Interviewer: What is the starting design, and how does it sit on its target, a metallopeptidase family protein from Actinomycetes?

Target sequence, possibly a single domain: MVDVSPERFDALVDEAIDRIPTQFLDQLDQVIIQVHPYNLDEPTLLGLYEGIPLTERSNNHWGPPDQISLYRDMLCRISRTEEELVEQIRVTLLHEIGHYFGLEEEDLDRLGYG

Starting minibinder: PIYINASSSSSEREILREFIDIMQEKLRELEREEYDDDDISPAEREARKRRYEALKELIEKFKQ

Computed backbone of the complex, before any changes:
């Protein structure tokens, strides 16, 4: 429902990142955050973590960076204001960061990050 | 200047504590699975051990 330009969306992502504990951000080594219009295979996804979780990495971490994808169209669709959008992005990021830390869906659902 | 500093700072500490609590529960689950050792391969056993130790180390970092 909120209508924002791609540039404005990226700025709101920056605001959401500012609301994440720096302790978590310090652990995001070799992880990039990307924005896509939607996930082609699962168009209702808000975000997706793809990579090797921190708890499963060897001392020799190799390969391309892990990715946290944010899906702009669905995030905007479920948000009524830019303030709601920033909060939805923050919640989505915390969910995917949880996967990076090795948490599973059941773990994240228990505290409302699912 | 008007600011809502305490609310923002409290929110970050609360999120950190919530994640630490979840991760500690996950750590306890991994310990229980080690005691319930059944037909897992040596590779899977080693992977569980690495997961446990990495998670434990991460929790310690967040508490500092």

Designer: All structures and outcomes here are computed, not measured. The binder's first helix lays Ile15, Leu16, Phe19, Ile22 and Met23 on a largely hydrophobic patch that includes target Pro21, Phe24, Leu94 and Leu103, with salt bridges at its edge. The second helix runs from target Thr55 to Phe24 and Phe101.

Interviewer: What does Leu16→Gln + Lys26→Asn + Leu55→His do to the binder?

Designer: Leu16 rests on target Gln23 and Phe24, Lys26 forms salt bridges with target Glu104 and Asp107, and Leu55 meets target Thr55. The variant ranks far worse, with no reliable placement. Losing both hydrophobic packing and charge pairing is a plausible cause, though the changes cannot be separated.

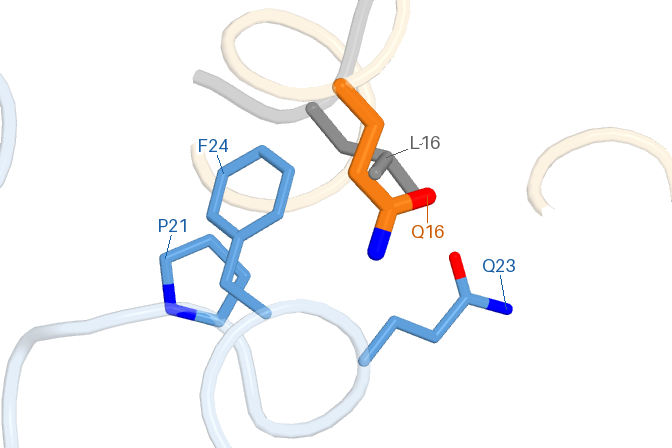
Leu16→Gln beside target Pro21, Gln23 and Phe24, with the old side chain gray, the new one orange and target residues blue. Here and below, any dashes link polar atoms that lie close in one sampled model; the text goes by what most predictions agree on, which may be fewer bonds.

Interviewer: And Ile15→Phe + Phe19→Thr + Glu25→Thr?

Designer: Ile15 touches target Pro21, Phe24 and Leu94; Phe19 sits among target Phe24, Leu94, Phe101, Leu103 and Tyr113; Glu25 grazes target Arg110. The calculation strongly disfavors this set and settles on no pose. Threonine probably cannot fill the space the ring leaves.

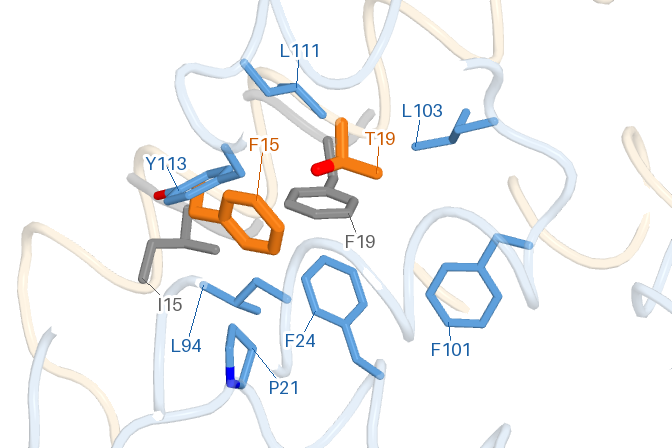
Phe19→Thr and Ile15→Phe near target Pro21, Phe24 and Leu94.

Interviewer: How about Glu12→Phe + Leu16→Ser?

Designer: Glu12 lies against target Pro21, and Leu16 against target Gln23 and Phe24. This ranks far worse and cannot be placed with confidence. A polar residue again replaces Leu16, suggesting that its packing matters, although the new phenylalanine could share the blame.

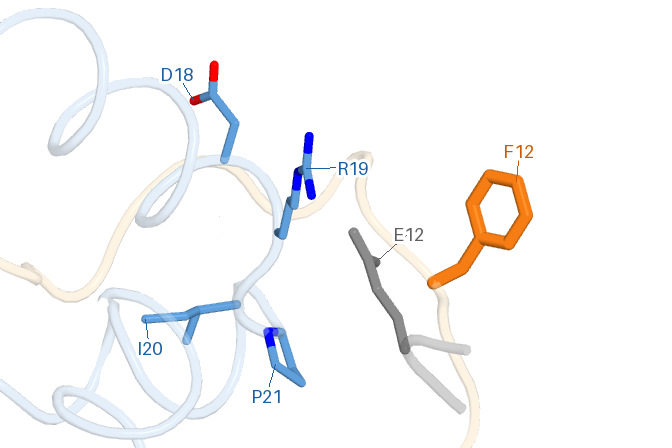
Glu12→Phe, overlaid on the earlier pose, near target Asp18 and Pro21.

Interviewer: What of Phe19→Met + Arg50→Trp + Lys61→Asn?

Designer: Phe19 occupies the hydrophobic patch, while Arg50 and Lys61 only brush target Thr55 and Gln27, respectively. The combination is heavily disfavored, leaving no trustworthy pose. Flexible methionine may be a poor substitute for a flat ring, or the bulky tryptophan may interfere.

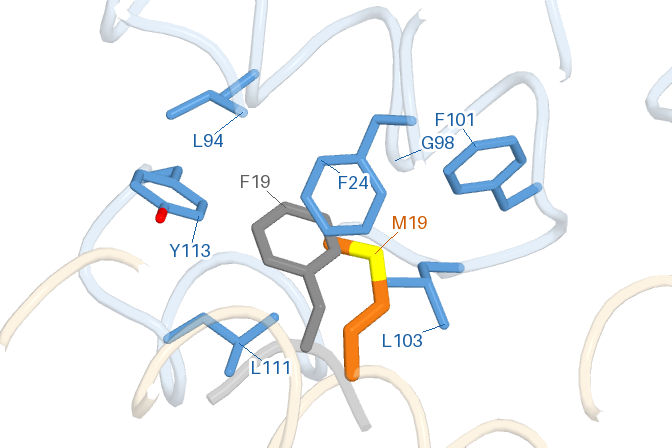
Phe19→Met among target Phe24, Leu94, Leu103 and Tyr113.

Interviewer: What happens with Ile15→Leu + Phe19→Gly?

Designer: Both original residues contact target Phe24 and Leu94. The pair ranks far worse, and its position on the target is uncertain. Glycine removes the side chain altogether and tends to destabilize helices, making it the likelier culprit.

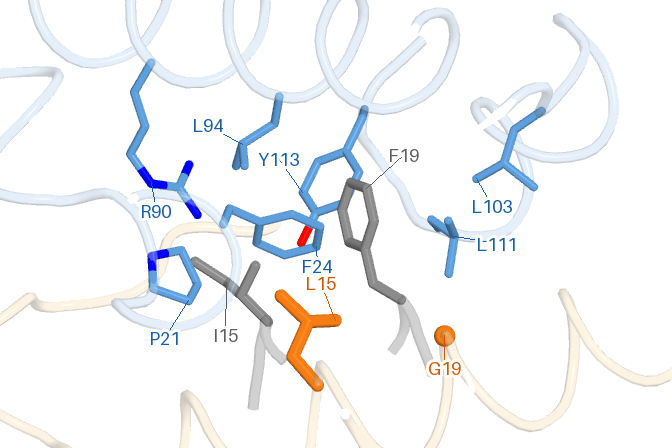
Phe19→Gly and Ile15→Leu near target Phe24, Leu94 and Tyr113.

Interviewer: And with Ile15→Met + Phe19→Tyr + Glu29→Trp?

Designer: Ile15 and Phe19 cover the same patch, and Glu29 pairs with target Arg110 while lying near the like-charged target Asp107. This too ranks far worse, without a dependable pose. Burying tyrosine's hydroxyl could be costly, but the round does not isolate it.

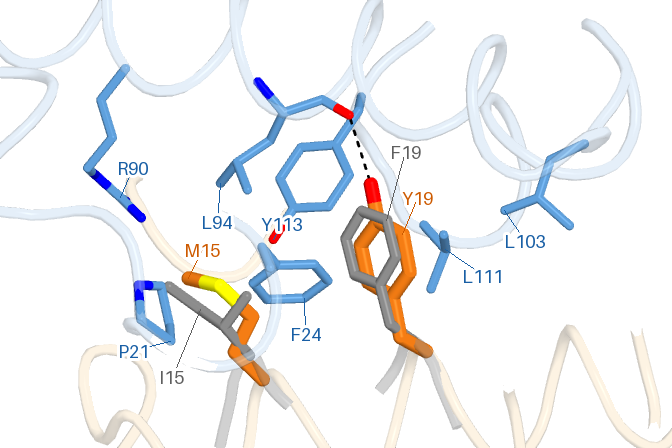
Phe19→Tyr and Ile15→Met near target Phe24, Leu94 and Leu103.

Interviewer: What does Glu12→Lys do?

Designer: The glutamate leans on target Pro21. The change is favored, and this becomes the working design. Lys12 hydrogen-bonds to the backbone of target Asp18 and lies along target Arg19, Ile20 and Pro21. The likely advantage is a long side chain that can donate a hydrogen bond to a backbone carbonyl, as glutamate cannot.

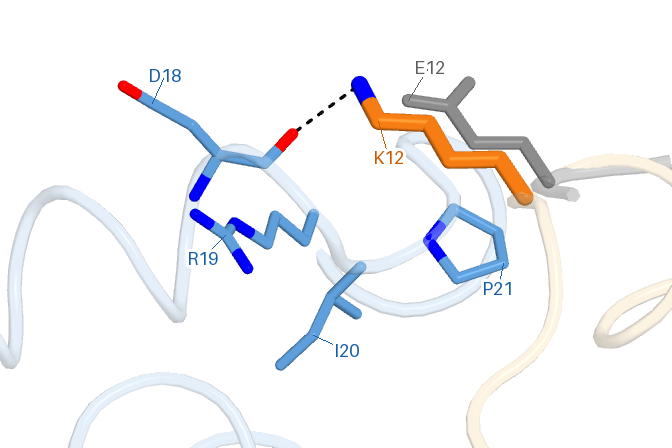
Glu12→Lys beside target Asp18, Arg19, Ile20 and Pro21.

Interviewer: How does Ile4→Tyr fare?

Designer: Ile4, in a binder loop, touches target Val91 and makes a backbone hydrogen bond to target Gln88. The ranking hardly moves, so isoleucine stays. Tyrosine finds no lasting contact, which suggests those loop interactions contribute little.

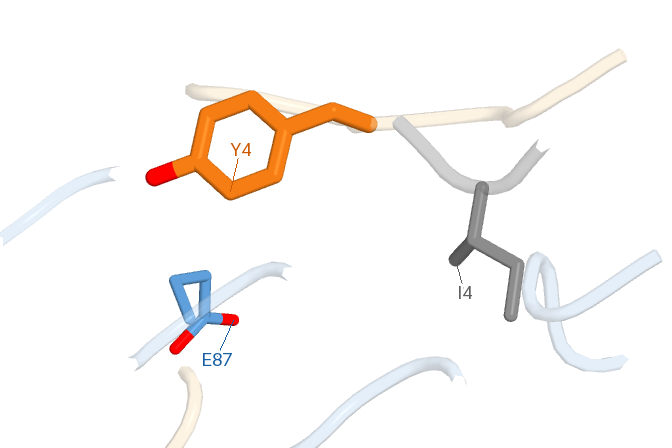
Ile4→Tyr near target Glu87, with the old binder overlaid on the new pose.

Interviewer: What about Ala6→Met + Ser11→Phe + Ile22→Val?

Designer: Ala6 meets target Gln88, Ser11 has no steady partner, and Ile22 touches target Leu103, Asp107, Arg110 and Leu111. The set ranks better and is carried forward. Phe11 now lies against target Arg90, Val22 retains target Asp107 and Leu111, and Met6 has no stable contact at this stage. Binder Ile15 loses target Phe24. A ring against arginine may explain the gain, but no change can be credited alone.

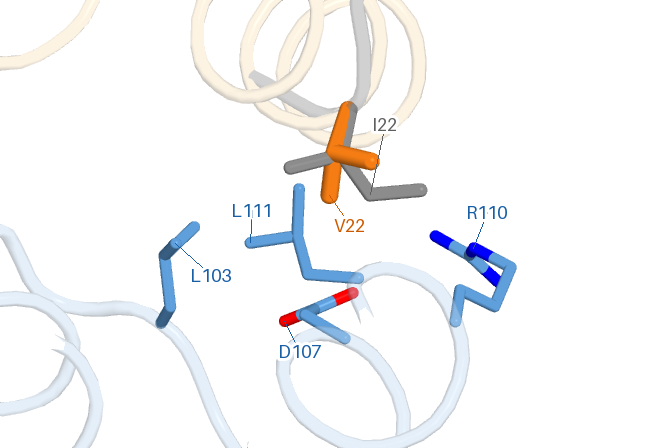
Ile22→Val near target Leu103, Asp107, Arg110 and Leu111.

Interviewer: And Phe11→Glu + Arg51→Asp + Ala54→Asn?

Designer: Phe11 rests on target Arg90, Arg51 on target Thr55 and Glu56, and Ala54 on target Thr55. The calculation disfavors this round. Glu11 gains a salt bridge to target Arg90 and Asn54 bonds to the backbone of target Thr55, but Asp51 scarcely reaches that threonine. Lost packing may outweigh the new polar contacts.

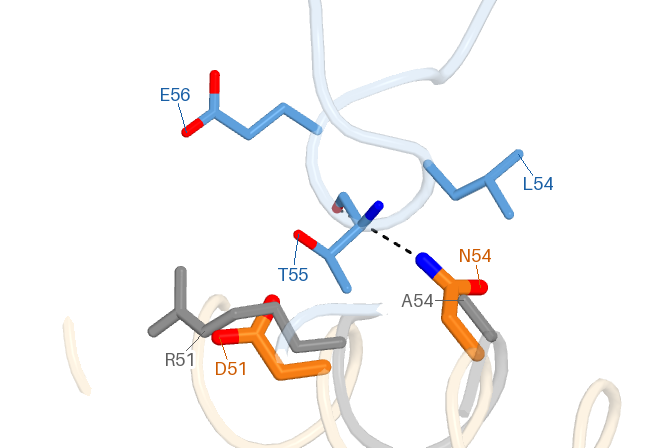
Ala54→Asn and Arg51→Asp beside target Leu54, Thr55 and Glu56.

Interviewer: What comes of Glu34→Leu + Ala54→Asn?

Designer: Glu34 has no regular target contact, and Ala54 touches target Thr55. This pair is favored, and both join the working design. Asn54 hydrogen-bonds to the backbone of target Thr55 and Arg57, while binder Arg50 gains a bond to the backbone of target Glu56 and contact with target Arg57. Since Leu34 has no steady partner, asparagine seems the likelier contributor, though it is not tested alone.

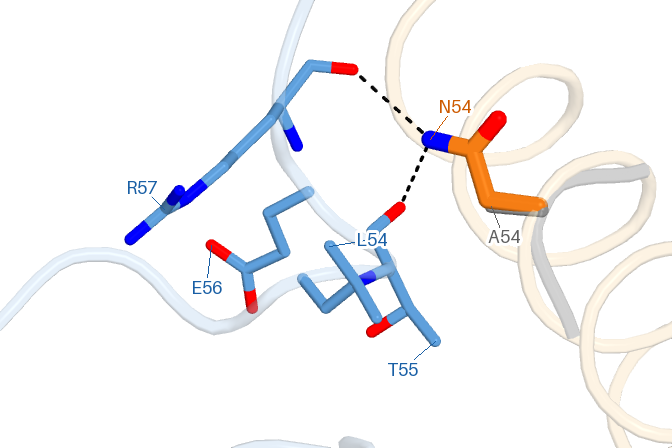
Ala54→Asn beside target Thr55, Glu56 and Arg57.

Interviewer: How about Ile15→Val + Leu55→His + Leu58→Thr?

Designer: Ile15 contacts target Pro21 and Leu94, Leu55 target Thr55, and Leu58 target Gln27, Leu54 and Phe101. The result ranks far worse. Val15 keeps only target Pro21, Thr58 only target Phe101, and His55 makes glancing contacts. Binder Arg50 also loses its hydrogen bond. Despite some new contacts elsewhere, smaller or more polar side chains probably leave the interface underpacked.

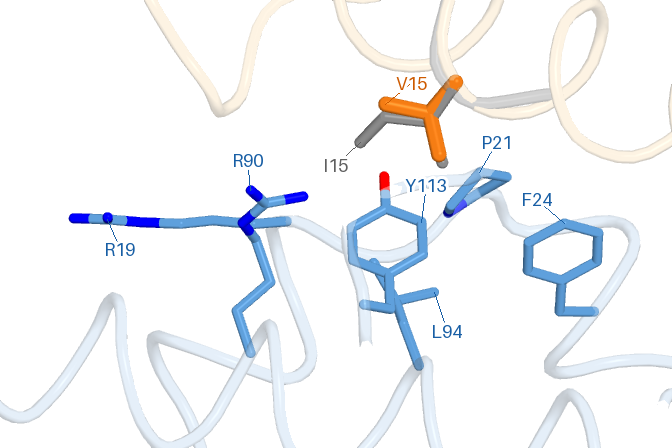
Ile15→Val near target Pro21, Phe24 and Leu94.

Interviewer: And Ser7→Ile + Lys26→Tyr + Lys61→Leu?

Designer: Ser7 skims target Asp18 and Arg19, and Lys61 target Gln27. Lys26 lies on target Leu103 and pairs with target Glu104 and Asp107. The set is strongly disfavored, and no convincing pose emerges. Removing the positive charge beside those acidic residues is the most plausible reason.

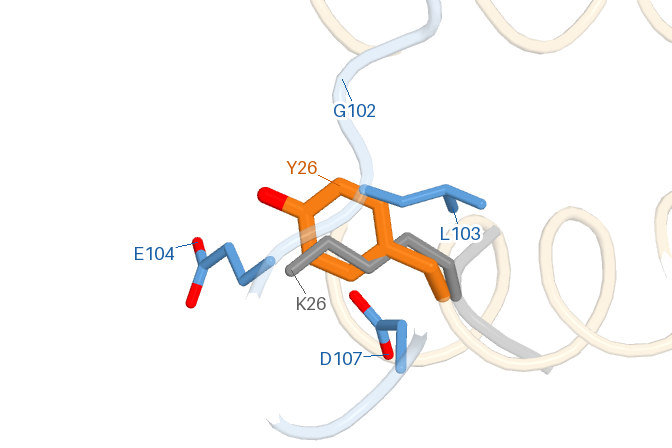
Lys26→Tyr, overlaid on the earlier pose, near target Leu103, Glu104 and Asp107.

Interviewer: Where does Gln24→Glu + Arg50→Gln + Phe62→Leu land?

Designer: Gln24 has no steady partner. Arg50 bonds to the backbone of target Glu56 and touches target Arg57 and Ser58, while Phe62 covers target Gln23, Phe24, Gln27 and Phe101. The variant ranks about level and is not kept. Gln50 makes only faint contact, and Leu62 retains target Gln23 and Phe24. Fresh packing, including binder Met23 on target Phe101, may offset the losses.

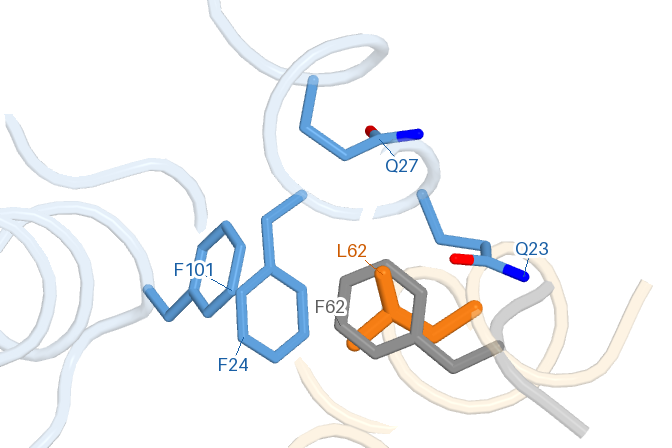
Phe62→Leu near target Gln23, Phe24, Gln27 and Phe101.

Interviewer: What about Leu16→Asn + Asn54→Ser?

Designer: Leu16 sits on target Gln23 and Phe24, and Asn54 bonds to the backbone of target Thr55 and Arg57. This ranks far worse, with no reliable placement. Earlier designs dock with alanine at binder position 54, so the loss of Leu16 is the stronger suspect.

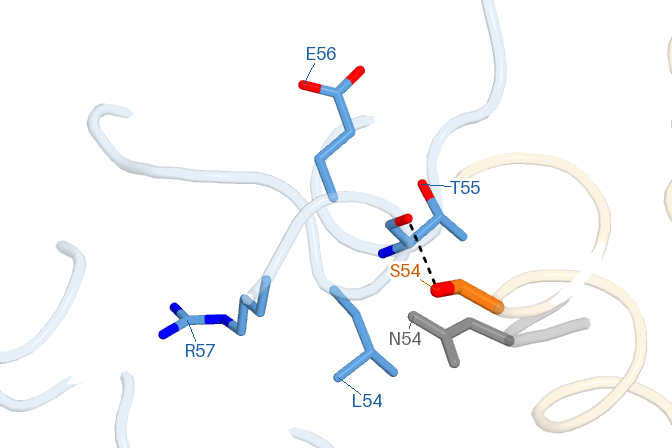
Asn54→Ser beside target Thr55, Glu56 and Arg57.

Interviewer: What does Phe62→Trp do?

Designer: Phe62 touches target Gln23, Phe24, Gln27 and Phe101. Tryptophan is disfavored. It loses target Gln27 and keeps the rest, but leucine loses that contact too without an overall penalty, so an awkward fit of the larger ring is a likelier explanation.

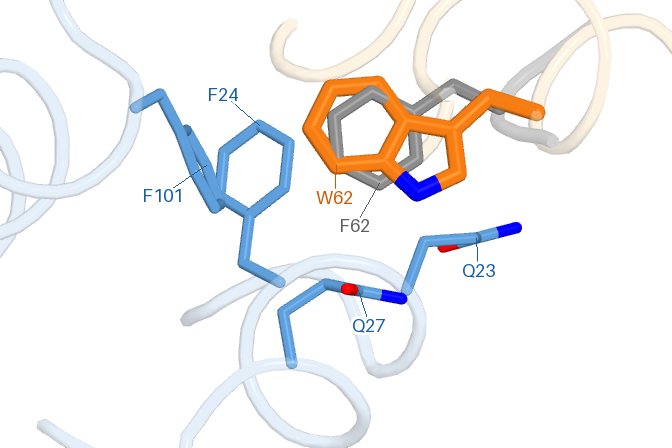
Phe62→Trp near target Gln23, Phe24, Gln27 and Phe101.

Interviewer: And Asp39→Gly + Phe62→Leu?

Designer: Asp39 is a loop residue with no consistent target contact, and Phe62 sits as just described. The calculation is indifferent, so the working design stands. Leu62 again keeps target Gln23 and Phe24, while binder Met23 reaches target Phe101 and binder Leu16 target Pro21. Neighbors appear able to compensate for the smaller side chain.

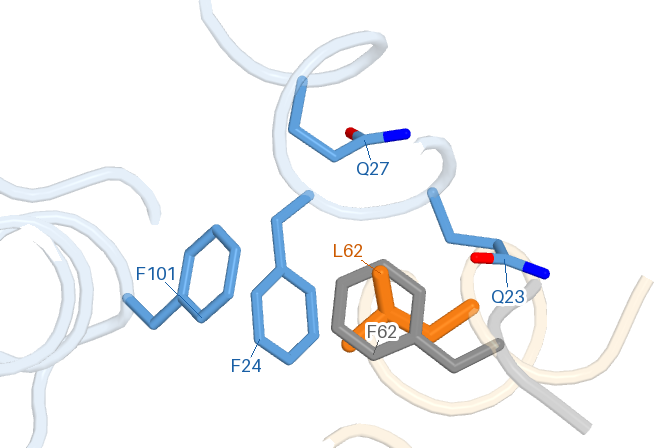
Phe62→Leu shown with target Gln23, Phe24, Gln27 and Phe101.

Interviewer: How does Val22→His + Arg50→Tyr do?

Designer: Val22 meets target Asp107 and Leu111, and Arg50 runs along target Glu56, Arg57 and Ser58. The pair ranks far worse and yields no credible pose. Glutamine is tolerated at binder position 50 in an earlier combination, so tyrosine's bulk or a larger, polar residue at 22 may matter more than losing arginine.

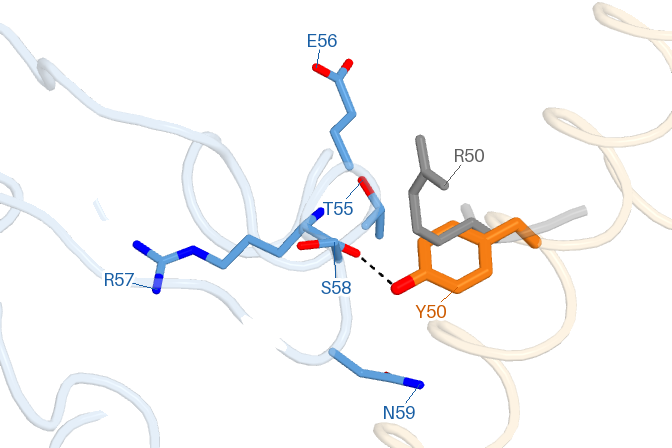
Arg50→Tyr beside target Glu56, Arg57 and Ser58.

Interviewer: What about Glu29→Asn?

Designer: Glu29 forms a salt bridge with target Arg110 but sits close to target Asp107. The ranking is essentially unchanged, and glutamate stays. Asn29 has no lasting contact, so losing an attraction and a repulsion together may roughly cancel.

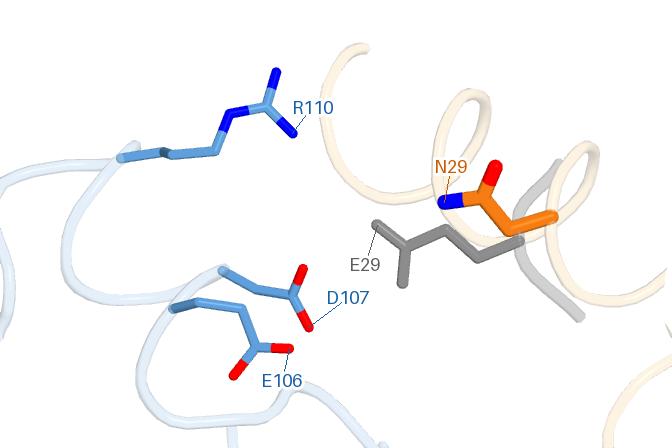
Glu29→Asn near target Glu106, Asp107 and Arg110.

Interviewer: Which design ranks best overall?

Designer: The one carrying Ala6→Met + Ser11→Phe + Glu12→Lys + Ile22→Val + Glu34→Leu + Ala54→Asn. It ranks far better than the start and has a confidently predicted interface, in which Met6 now touches target Arg19 and Glu87.

Final sequence: PIYINMSSSSFKREILREFIDVMQEKLRELERELYDDDDISPAEREARKRRYENLKELIEKFKQ

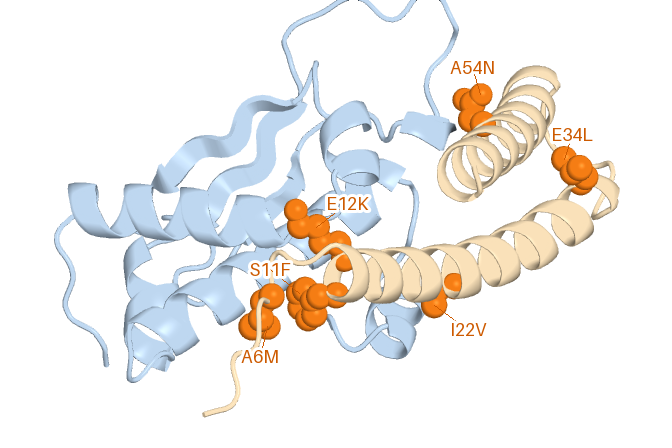
The final complex, with the target pale blue, the binder pale orange and side chains that differ from the start as orange spheres.

Interviewer: So what does this target want from a binder?

Designer: The predictions favor a hydrophobic center, with binder Ile15, Leu16, Phe19 and Leu58 covering the surface around target Phe24, Leu94, Phe101 and Leu103. Valine or isoleucine suits binder position 22, and phenylalanine or leucine suits 62.

Around that center, they favor side chains that hydrogen-bond to the target's backbone: Lys12 to target Asp18, and Asn54 to target Thr55 and Arg57. They also support keeping Lys26 beside target Glu104 and Asp107, and possibly a ring at binder position 11 against target Arg90.

They argue against tryptophan at binder position 62 and, less certainly because those changes come in combinations, against polar residues at 16 or 58, any tested replacement for Phe19, and removing the charge at 26.